# Substitutions in a nanobody against a tetracyclin repressor-like protein

Target, a tetracyclin repressor-like C-terminal domain-containing protein from unclassified Hydrogenophilales: MISKAFAEDVPPLARLERFLDMAYLFQKQLKAHAGHILGCPFGNLANELSTQDDPIREKIQHIFAKLQNLLGGVLLAAQEAGDLAEDIDAGATAKAMLAYFEGVMLLAKNQNEPEVIRQLLPTMAQIRVTKR

Starting nanobody binder, numbered sequentially: EVQLQASGGGFVQPGGSLRLSCAASGSTLSDGIVGWFRQAPGKEREFVSAILNLYLVISYYADSVKGRFTISRDNSKNTVYLQMNSLRAEDTATYYCAPFLLFFFVPPEDYWGQGTQVTVSS

Computed backbone of the complex, before any changes:
């Protein structure tokens, strides 16, 4: 339903920007009603448990791989549409984007300030890693 | 694609209890997070509770419901529950549940489905 609504009518990079806006609005809503920015639950678990619980570490690795694949798919679609240069490494760029996303969520959670997300997260869409 | 259906709403007096259910159709809740949201007439949709169930169970609650509501999961029934105790008039709303992949994104309004009505009135 969501993928259908955005995939056909919205250019791939614009879809990414919309998803980033939605992430901001969700974290802002969580602060309004839970008292705190909760951040990314998978990033939180990765930071807290990766050295203490191998089954959880491995599950979180799998979830991050799924998220990287989703981002990579958006970038490949942008290359097919001519909106992203062919010399961009879609996989490496998706990985860098996910790392940036998790860093922004960590900072917003630590500062308990949703505007950190609004200020920083749009830069994620500008990240590019060139093929070597 | 996972579709979630909220049910179990009803009419209840202040101080009463209800248990809402969020059942998946077609596939499992395999990646482990479900959120409950509610919307009263004329108000914006607000977060109520969420459960993350990977290897470790982690529950989140809005401040307005802490101590009164309990979220739980029964994997054998592929269902998440919201036990609502000590209900108050301000808990009156349509309650919705949504799956994990949408937790990073605020879903468009047409994604939320029908929800289940909870009415708390004397």
């Amino acid at each position: 339903m969501i993928s259908k609504a955005f995939a056909e009518d919205v250019p791939p990079l614009a879809r990414l920007e919309r998803f980033l806006d939605m992430a901001y609005l969700f974290q802002k809503q969580l602060k309004a009603h839970a008292g705190h920015i909760l951040g990314c639950p998978f990033g939180n678990l990765a930071n807290e448990l990766s050295t203490q619980d191998d089954p959880i570490r491995e599950k979180i690795q799998h979830i991050f791989a799924k998220l990287q694949n989703l981002l990579g798919g958006v970038l490949l679609a942008a290359q097919e549409a001519g909106d992203l240069a062919e010399d961009i490494d879609a996989g490496a760029t998706a990985k860098a984007m996910l790392a940036y996303f998790e860093g922004v969520m960590l900072l917003a959670k630590n500062q308990n300030e949703p505007e950190v997300i609004r200020q920083l997260l749009p830069t994620m869409a500008q990240i590019r890693v060139t093929k070597r | 694609e996972v579709q979630l259906q909220a049910s179990g709403g009803g009419f209840v007096q202040p101080g009463g209890s209800l248990r809402l259910s969020c059942a998946a159709s077609g596939s499992t809740l395999s990646d482990g997070i479900v959120g409950w949201f509610r919307q009263a007439p004329g108000k914006e949709r607000e977060f109520v509770s969420a459960i993350l169930n990977l290897y470790l169970v982690i529950s989140y609650y809005a401040d307005s419901v802490k101590g009164r509501f309990t979220i739980s999961r029964d994997n054998s029934k592929n269902t998440v529950y919201l036990q609502m105790n000590s209900l108050r008039a301000e808990d009156t709303a349509t309650y919705y549940c949504a799956p994990f992949l949408l937790f990073f994104f605020v879903p468009p309004e047409d994604y939320w489905g029908q929800g289940t009505q909870v009415t708390v009135s004397s």

Every structure and outcome here is a computed prediction, with no binding measured.

## Step 1: F105->M + V106->F

Both binder residues lie in CDR3, and their contacts are unknown because the starting design cannot be placed reliably on the target. Would you expect these substitutions to destabilise the complex?

Prediction: No, stability likely stays about the same. The variant's placement is also uncertain, leaving no contacts to interpret, and the starting design is kept.

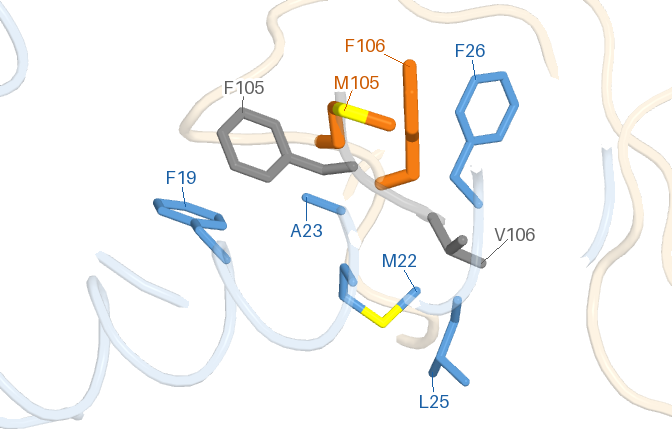
F105->M + V106->F near target F19, M22, A23 and F26, with old side chains gray, new ones orange and target residues blue. Throughout, dashed lines are the polar contacts of just the one model drawn; the text goes by what most predictions agree on, which may be fewer bonds.

## Step 2: L54->I + Y55->G

These CDR2 residues likewise have no known contacts. Is this variant's binding stronger or weaker?

Prediction: Stronger, and this becomes the best design so far. The binder now has a defined position, with its I54 against target L45, K59 and I60 and its G55 grazing target I56. Removing the bulky tyrosine may let the loop settle against these helices, though either substitution could be responsible.

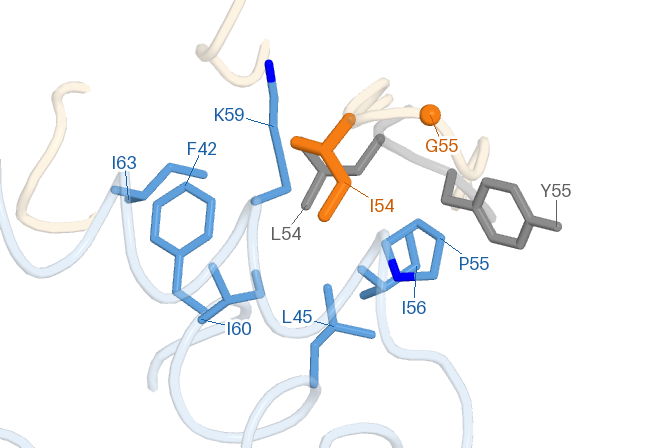
L54->I + Y55->G near target L45, I56, K59 and I60.

## Step 3: I58->R + F100->I

Binder I58 in CDR2 touches target L45, and binder F100 in CDR3 touches target F26. Is this variant an improvement on the best design so far?

Prediction: Yes, an improvement, and both substitutions are carried forward. R58 forms a salt bridge with target E48, while I100 keeps the F26 contact. Binder L52 and L56 pick up target L45, although binder F104 leaves target F26 and L30. Pairing opposite charges beside a hydrophobic patch plausibly helps, but the smaller residue at 100 may also contribute.

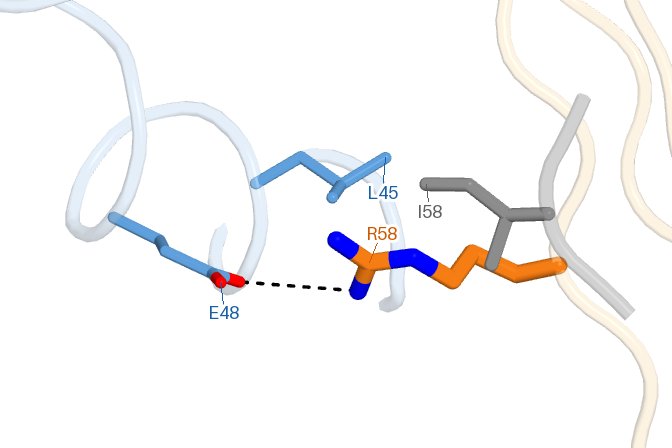
I58->R with target L45 and E48.

## Step 4: L56->F + D110->E

Binder L56 in CDR2 rests against target L45 and I56, and binder D110 in CDR3 meets target I2. Is this variant a tighter or a looser binder than the best design so far?

Prediction: Neither; affinity roughly matches, and the pair is dropped. F56 additionally reaches target L49, but E110 has no lasting contact and binder L52 loses target P41. The gain and losses may cancel, or each may matter little.

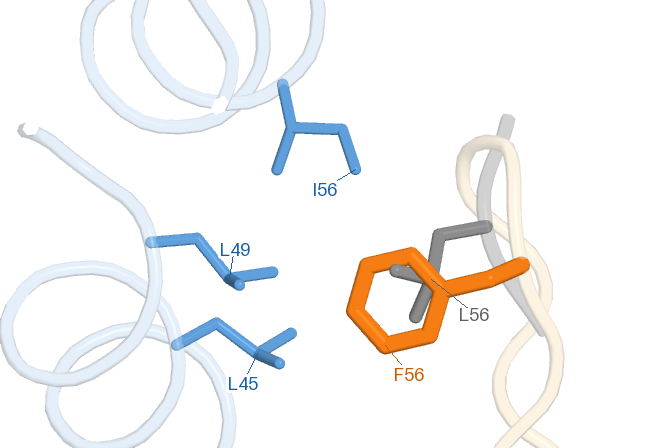
L56->F with target L45, L49 and I56.

## Step 5: R58->K + L102->P

Binder R58 pairs with target E48, and binder L102 in CDR3 touches target L67. Would you expect these substitutions to destabilise the complex?

Prediction: No, stability likely stays about the same, so R58 and L102 remain. K58 lies against target L45 without the salt bridge, and binder L52 loses target P41 and L45. P102 reaches both L67 and L70 on the target. Either that added contact compensates, or the salt bridge is not essential.

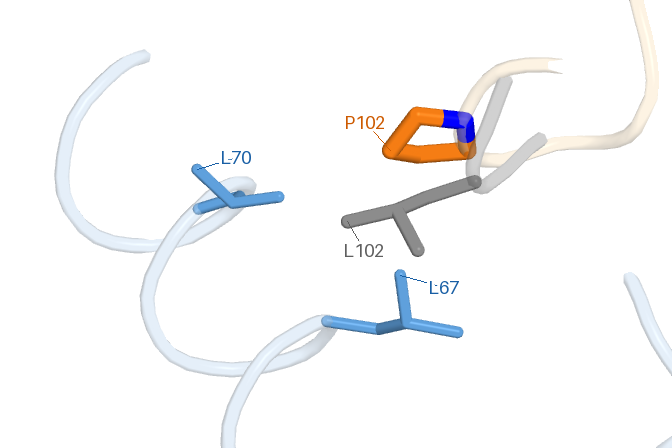
L102->P with target L67 and L70.

## Step 6: L52->W + F105->M

Binder L52 in CDR2 covers target P41, F42 and L45, while binder F105 touches target M22 and A23. Is this variant's binding stronger or weaker?

Prediction: Weaker, and both substitutions are discarded. W52 meets the same target residues as leucine, but binder L56 loses target L45. The new methionine touches target F19 and M22. Tryptophan may crowd CDR2, or flexible methionine may fit the helix less well than a flat ring.

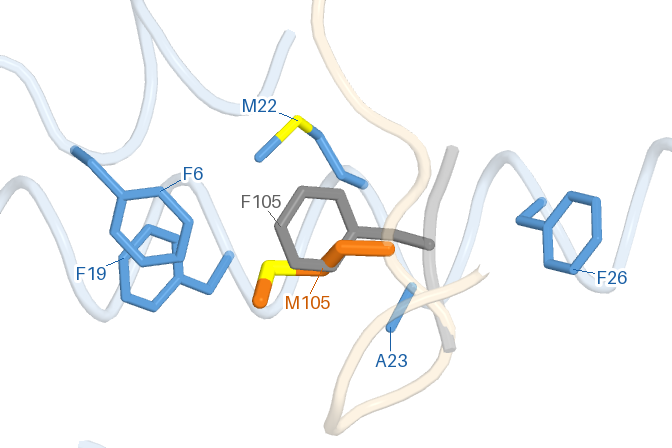
F105->M with target F19, M22 and A23.

## Step 7: L52->Y + I100->E

Binder L52 again starts against target P41, F42 and L45, and binder I100 against target F26. Is this variant an improvement on the best design so far?

Prediction: No, a large step backward, so neither is kept. Y52 lacks the contact with target F42, and E100 leaves target F26 and only brushes M1. A charged carboxylate probably suits that nonpolar surface poorly. Binder L56 also loses target L45, as it does with W52, hinting that large rings at 52 disturb the loop.

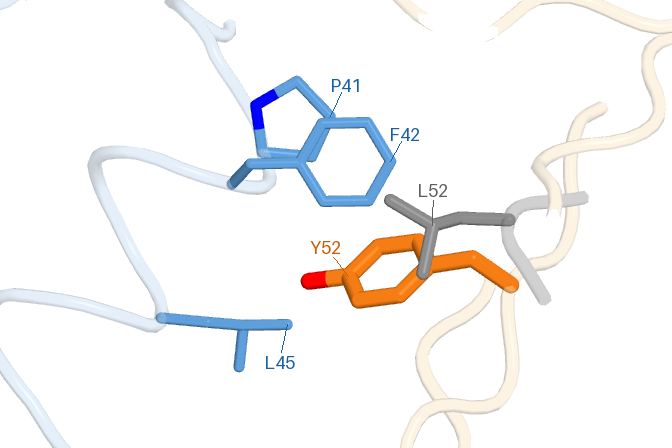
L52->Y with target P41, F42 and L45.

## Step 8: L102->F + V106->L

In CDR3, binder L102 touches target L67 and binder V106 touches target F26. Is this variant a tighter or a looser binder than the best design so far?

Prediction: Tighter, and both substitutions are carried forward. F102 spreads across target F6, I63, K66, L67 and L70, while L106 stays on F26. Binder L101 gains target F6, and binder E1 hydrogen-bonds to the backbone of target I2. The ring seems to fill a largely hydrophobic hollow more fully than leucine, though L106 may share the credit.

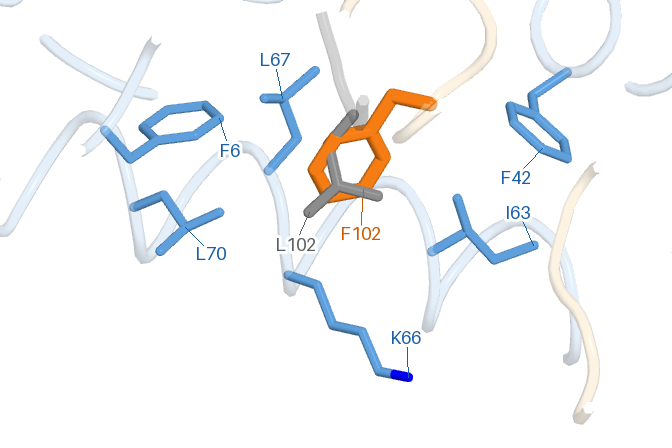
L102->F with target F6, I63, K66, L67 and L70.

## Step 9: I100->L + L101->I

Binder I100 lies against target F26, and its CDR3 neighbour L101 against target F6. Would you expect these substitutions to destabilise the complex?

Prediction: Yes, the complex is likely destabilised, and the swap is dropped. L100 keeps target F26, but I101 moves to M1 and I2. Binder E1 loses target I2, and binder F102 trades target K66 for F42. Leucine and isoleucine are the same size, so their different branching may alter how the loop sits.

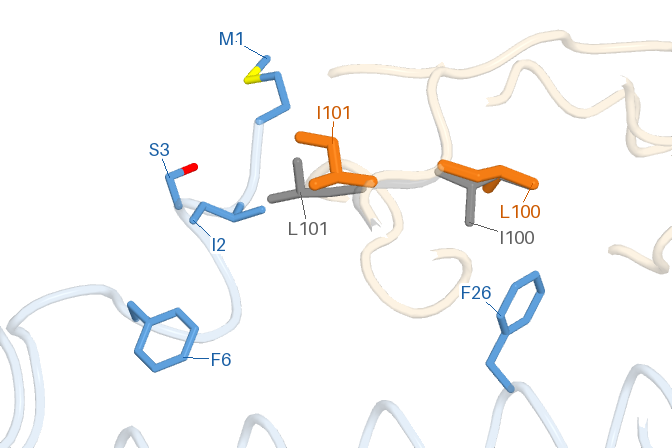
I100->L + L101->I with target M1, I2, F6 and F26.

## Step 10: L56->I + F102->V

Binder L56 touches target L45 and I56, and binder F102 spans target F6, I63, K66, L67 and L70. Is this variant's binding stronger or weaker?

Prediction: Weaker, so L56 and F102 stay. The new isoleucine exchanges target L45 for L49, and V102 reaches only target F42 and L67. Valine probably leaves much of the hollow empty, which agrees with step 8, although the CDR2 substitution may also cost something.

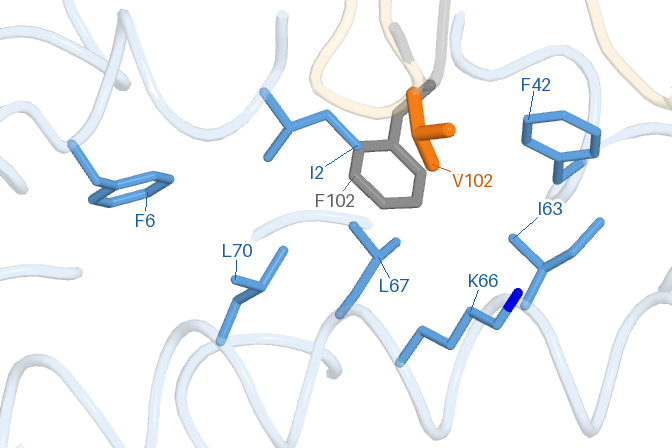
F102->V with target F6, F42, I63, K66, L67 and L70.

## Step 11: F104->I + L106->I

In CDR3, binder F104 sits among target A23, Q27, C40, F101 and M105, and binder L106 touches target F26. Is this variant an improvement on the best design so far?

Prediction: No, a step backward, and neither is kept. I104 no longer reaches target Q27 or M105, while I106 still meets F26. A new hydrogen bond from the backbone of binder F103 to target Q27 evidently does not compensate. The site around 104 may need the length of an aromatic side chain.

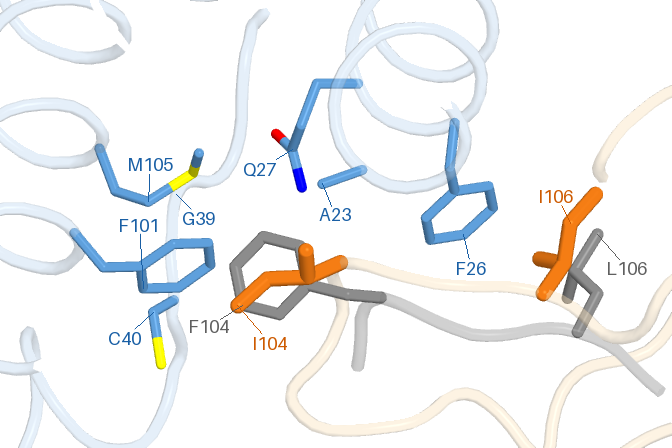
F104->I + L106->I with target A23, F26, Q27, C40, F101 and M105.

## Step 12: F103->G + P107->N

In CDR3, binder F103 rests on target L30, L38 and P41, while binder P107 only skims target I2. Is this variant a tighter or a looser binder than the best design so far?

Prediction: Looser, and the pair is discarded. G103 lightly touches target A23, F26 and Q27, and N107 grazes M22. Binder L101 loses target F6, and binder F102 loses K66. Removing a ring and a rigid proline together may leave CDR3 too flexible, but their effects cannot be separated here.

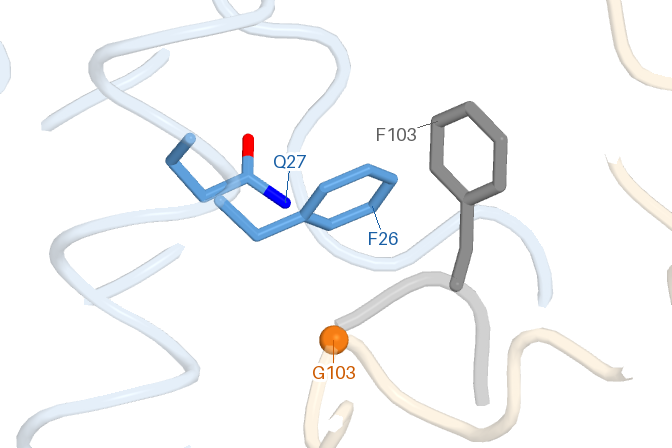
F103->G near target F26 and Q27, with the old binder laid onto the new pose.

## Step 13: I54->V + P107->G

Binder I54 touches target K59 and I60, and binder P107 has its slight contact with target I2. Would you expect these substitutions to destabilise the complex?

Prediction: Yes, the complex is likely much destabilised, so both are dropped. The binder shifts on the target, V54 retains only target I60, and G107 makes no consistent contact. Since both variants lacking P107 fare worse, proline may be bracing CDR3. The shorter side chain at 54 could add to the loss.

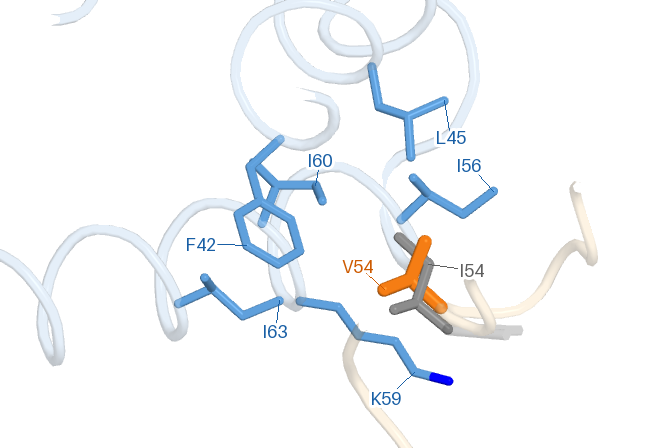
I54->V with target L45, I56, K59 and I60.

## Step 14: S30->G + F103->G

Binder S30 in CDR1 has no regular partner on the target, while binder F103 rests on target L30, L38 and P41. Is this variant's binding stronger or weaker?

Prediction: Stronger, and both substitutions are carried forward. G30 still makes no lasting contact, and G103 just brushes target F26, Q27, P41 and F42. Elsewhere, binder I33 gains target P41, L52 regains target L45, and the backbone of I54 hydrogen-bonds to target K59.

The glycines may let the loops settle closer. F103->G also appears in step 12 with the opposite result, so its value is unresolved, and the difference may lie in keeping P107 or adding G30.

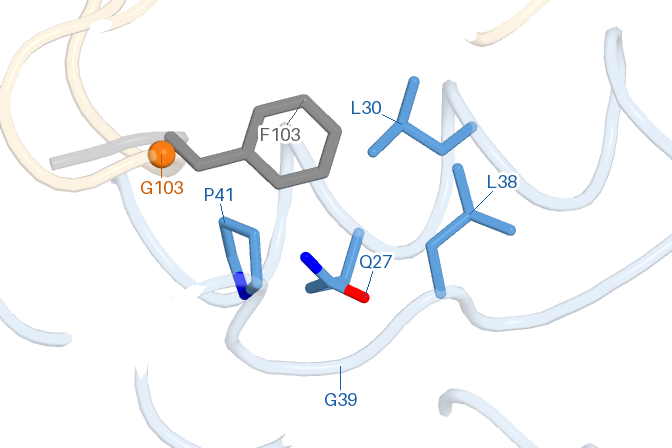
F103->G with target Q27, L30, L38 and P41.

## Step 15: P99->E + F105->W

In CDR3, binder P99 touches target M1, and binder F105 lies among target A5, F6, F19, M22 and A23. Is this variant an improvement on the best design so far?

Prediction: No, a large step backward, and neither is kept. E99 has no steady partner, and W105 keeps the phenylalanine's neighbours except A23. Binder F104 also loses target Q27. Replacing proline may unsettle the base of the loop, and tryptophan may be too bulky for its site.

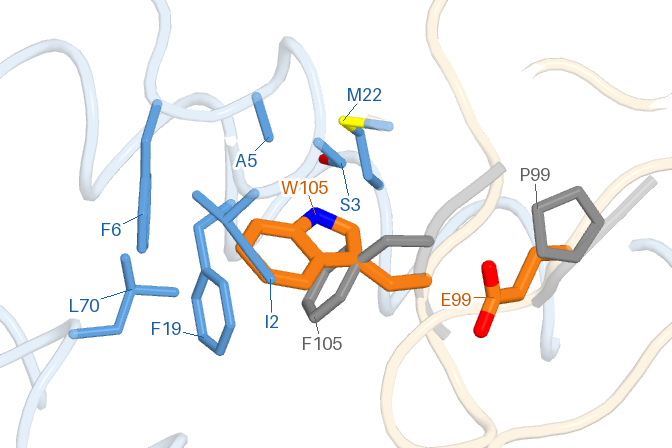
P99->E + F105->W near target A5, F6, F19 and M22.

## Step 16: P99->L + L106->V

Binder P99 touches target M1, and binder L106 touches target F26. Is this variant a tighter or a looser binder than the best design so far?

Prediction: Looser, so P99 and L106 stay. L99 keeps target M1, but V106 leaves F26 and only grazes M22. Target K59 loses both its salt bridge with binder D31 and its hydrogen bond with binder I54. Valine does reach F26 in earlier designs, so a loop reshaped by losing proline may matter as much as side-chain length.

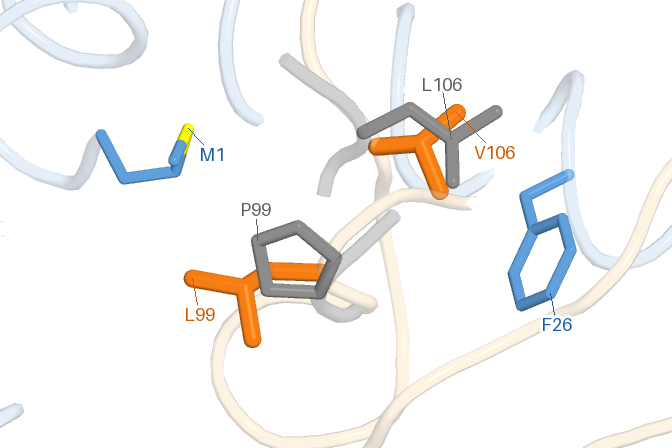
P99->L + L106->V with target M1 and F26.

## Step 17: G103->S + F105->V

Binder G103 brushes target F26, Q27, P41 and F42, while binder F105 contacts target A5, F6, F19, M22 and A23. Would you expect these substitutions to destabilise the complex?

Prediction: Yes, the complex is likely much destabilised, and both are dropped. V105 loses target A5 and F6, and S103 lightly touches target A23, L67 and F101. Between them, binder F104 loses target A23, F101 and M105. Valine probably underfills its site, and either substitution may displace the neighbouring ring.

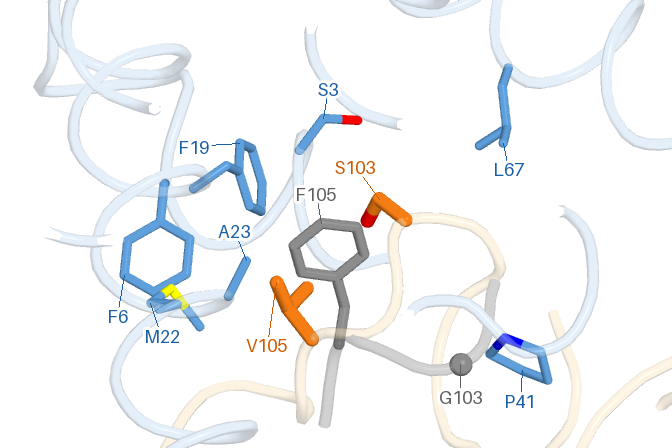
G103->S + F105->V near target F6, F19, M22, A23 and L67.

## The best design

The best design overall comes from step 14 and carries S30->G + L54->I + Y55->G + I58->R + F100->I + L102->F + F103->G + V106->L. It is predicted to bind far better than the start, with a confidently modelled interface.

Its sequence: EVQLQASGGGFVQPGGSLRLSCAASGSTLGDGIVGWFRQAPGKEREFVSAILNIGLVRSYYADSVKGRFTISRDNSKNTVYLQMNSLRAEDTATYYCAPILFGFFLPPEDYWGQGTQVTVSS

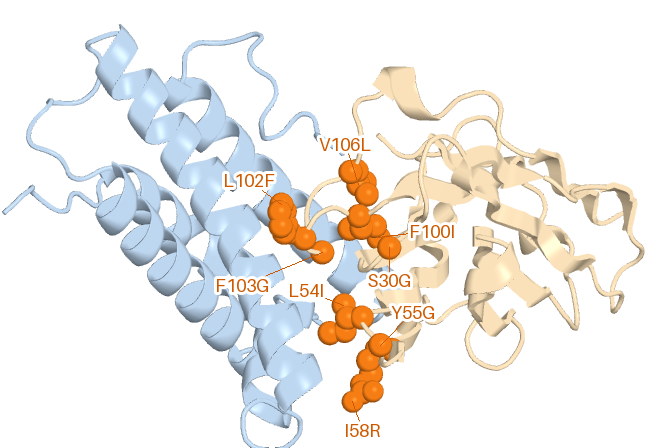
The whole final complex, with the target pale blue, the binder pale orange and side chains that differ from the start as orange spheres.

## What this target wants from a binder

The predictions favor a hydrophobic CDR3 with phenylalanine at three positions. Binder F102 lies against target I63, K66, L67 and L70, binder F104 reaches target A23, Q27, C40, F101 and M105, and binder F105 sits beside target F6, F19 and M22. Aliphatic I100 and L106 cover target F26, helped by framework F37.

In CDR2, they favor medium-sized aliphatic side chains at 52, 54 and 56 against target P41, F42, L45, I56 and I60, with glycine at 55. Binder R58 and D31 complement target E48 and K59, although the R58 salt bridge may be dispensable. Prolines at binder 99 and 107 seem worth keeping for loop shape, and glycine at 103 is favored only in the company of G30 and P107.

The predictions argue against large rings at binder 52, glutamate at 99 or 100, swapping I100 and L101, smaller aliphatic residues for F102, F104 or F105, and tryptophan at 105. Because substitutions always come in pairs here, each single-position preference remains an inference.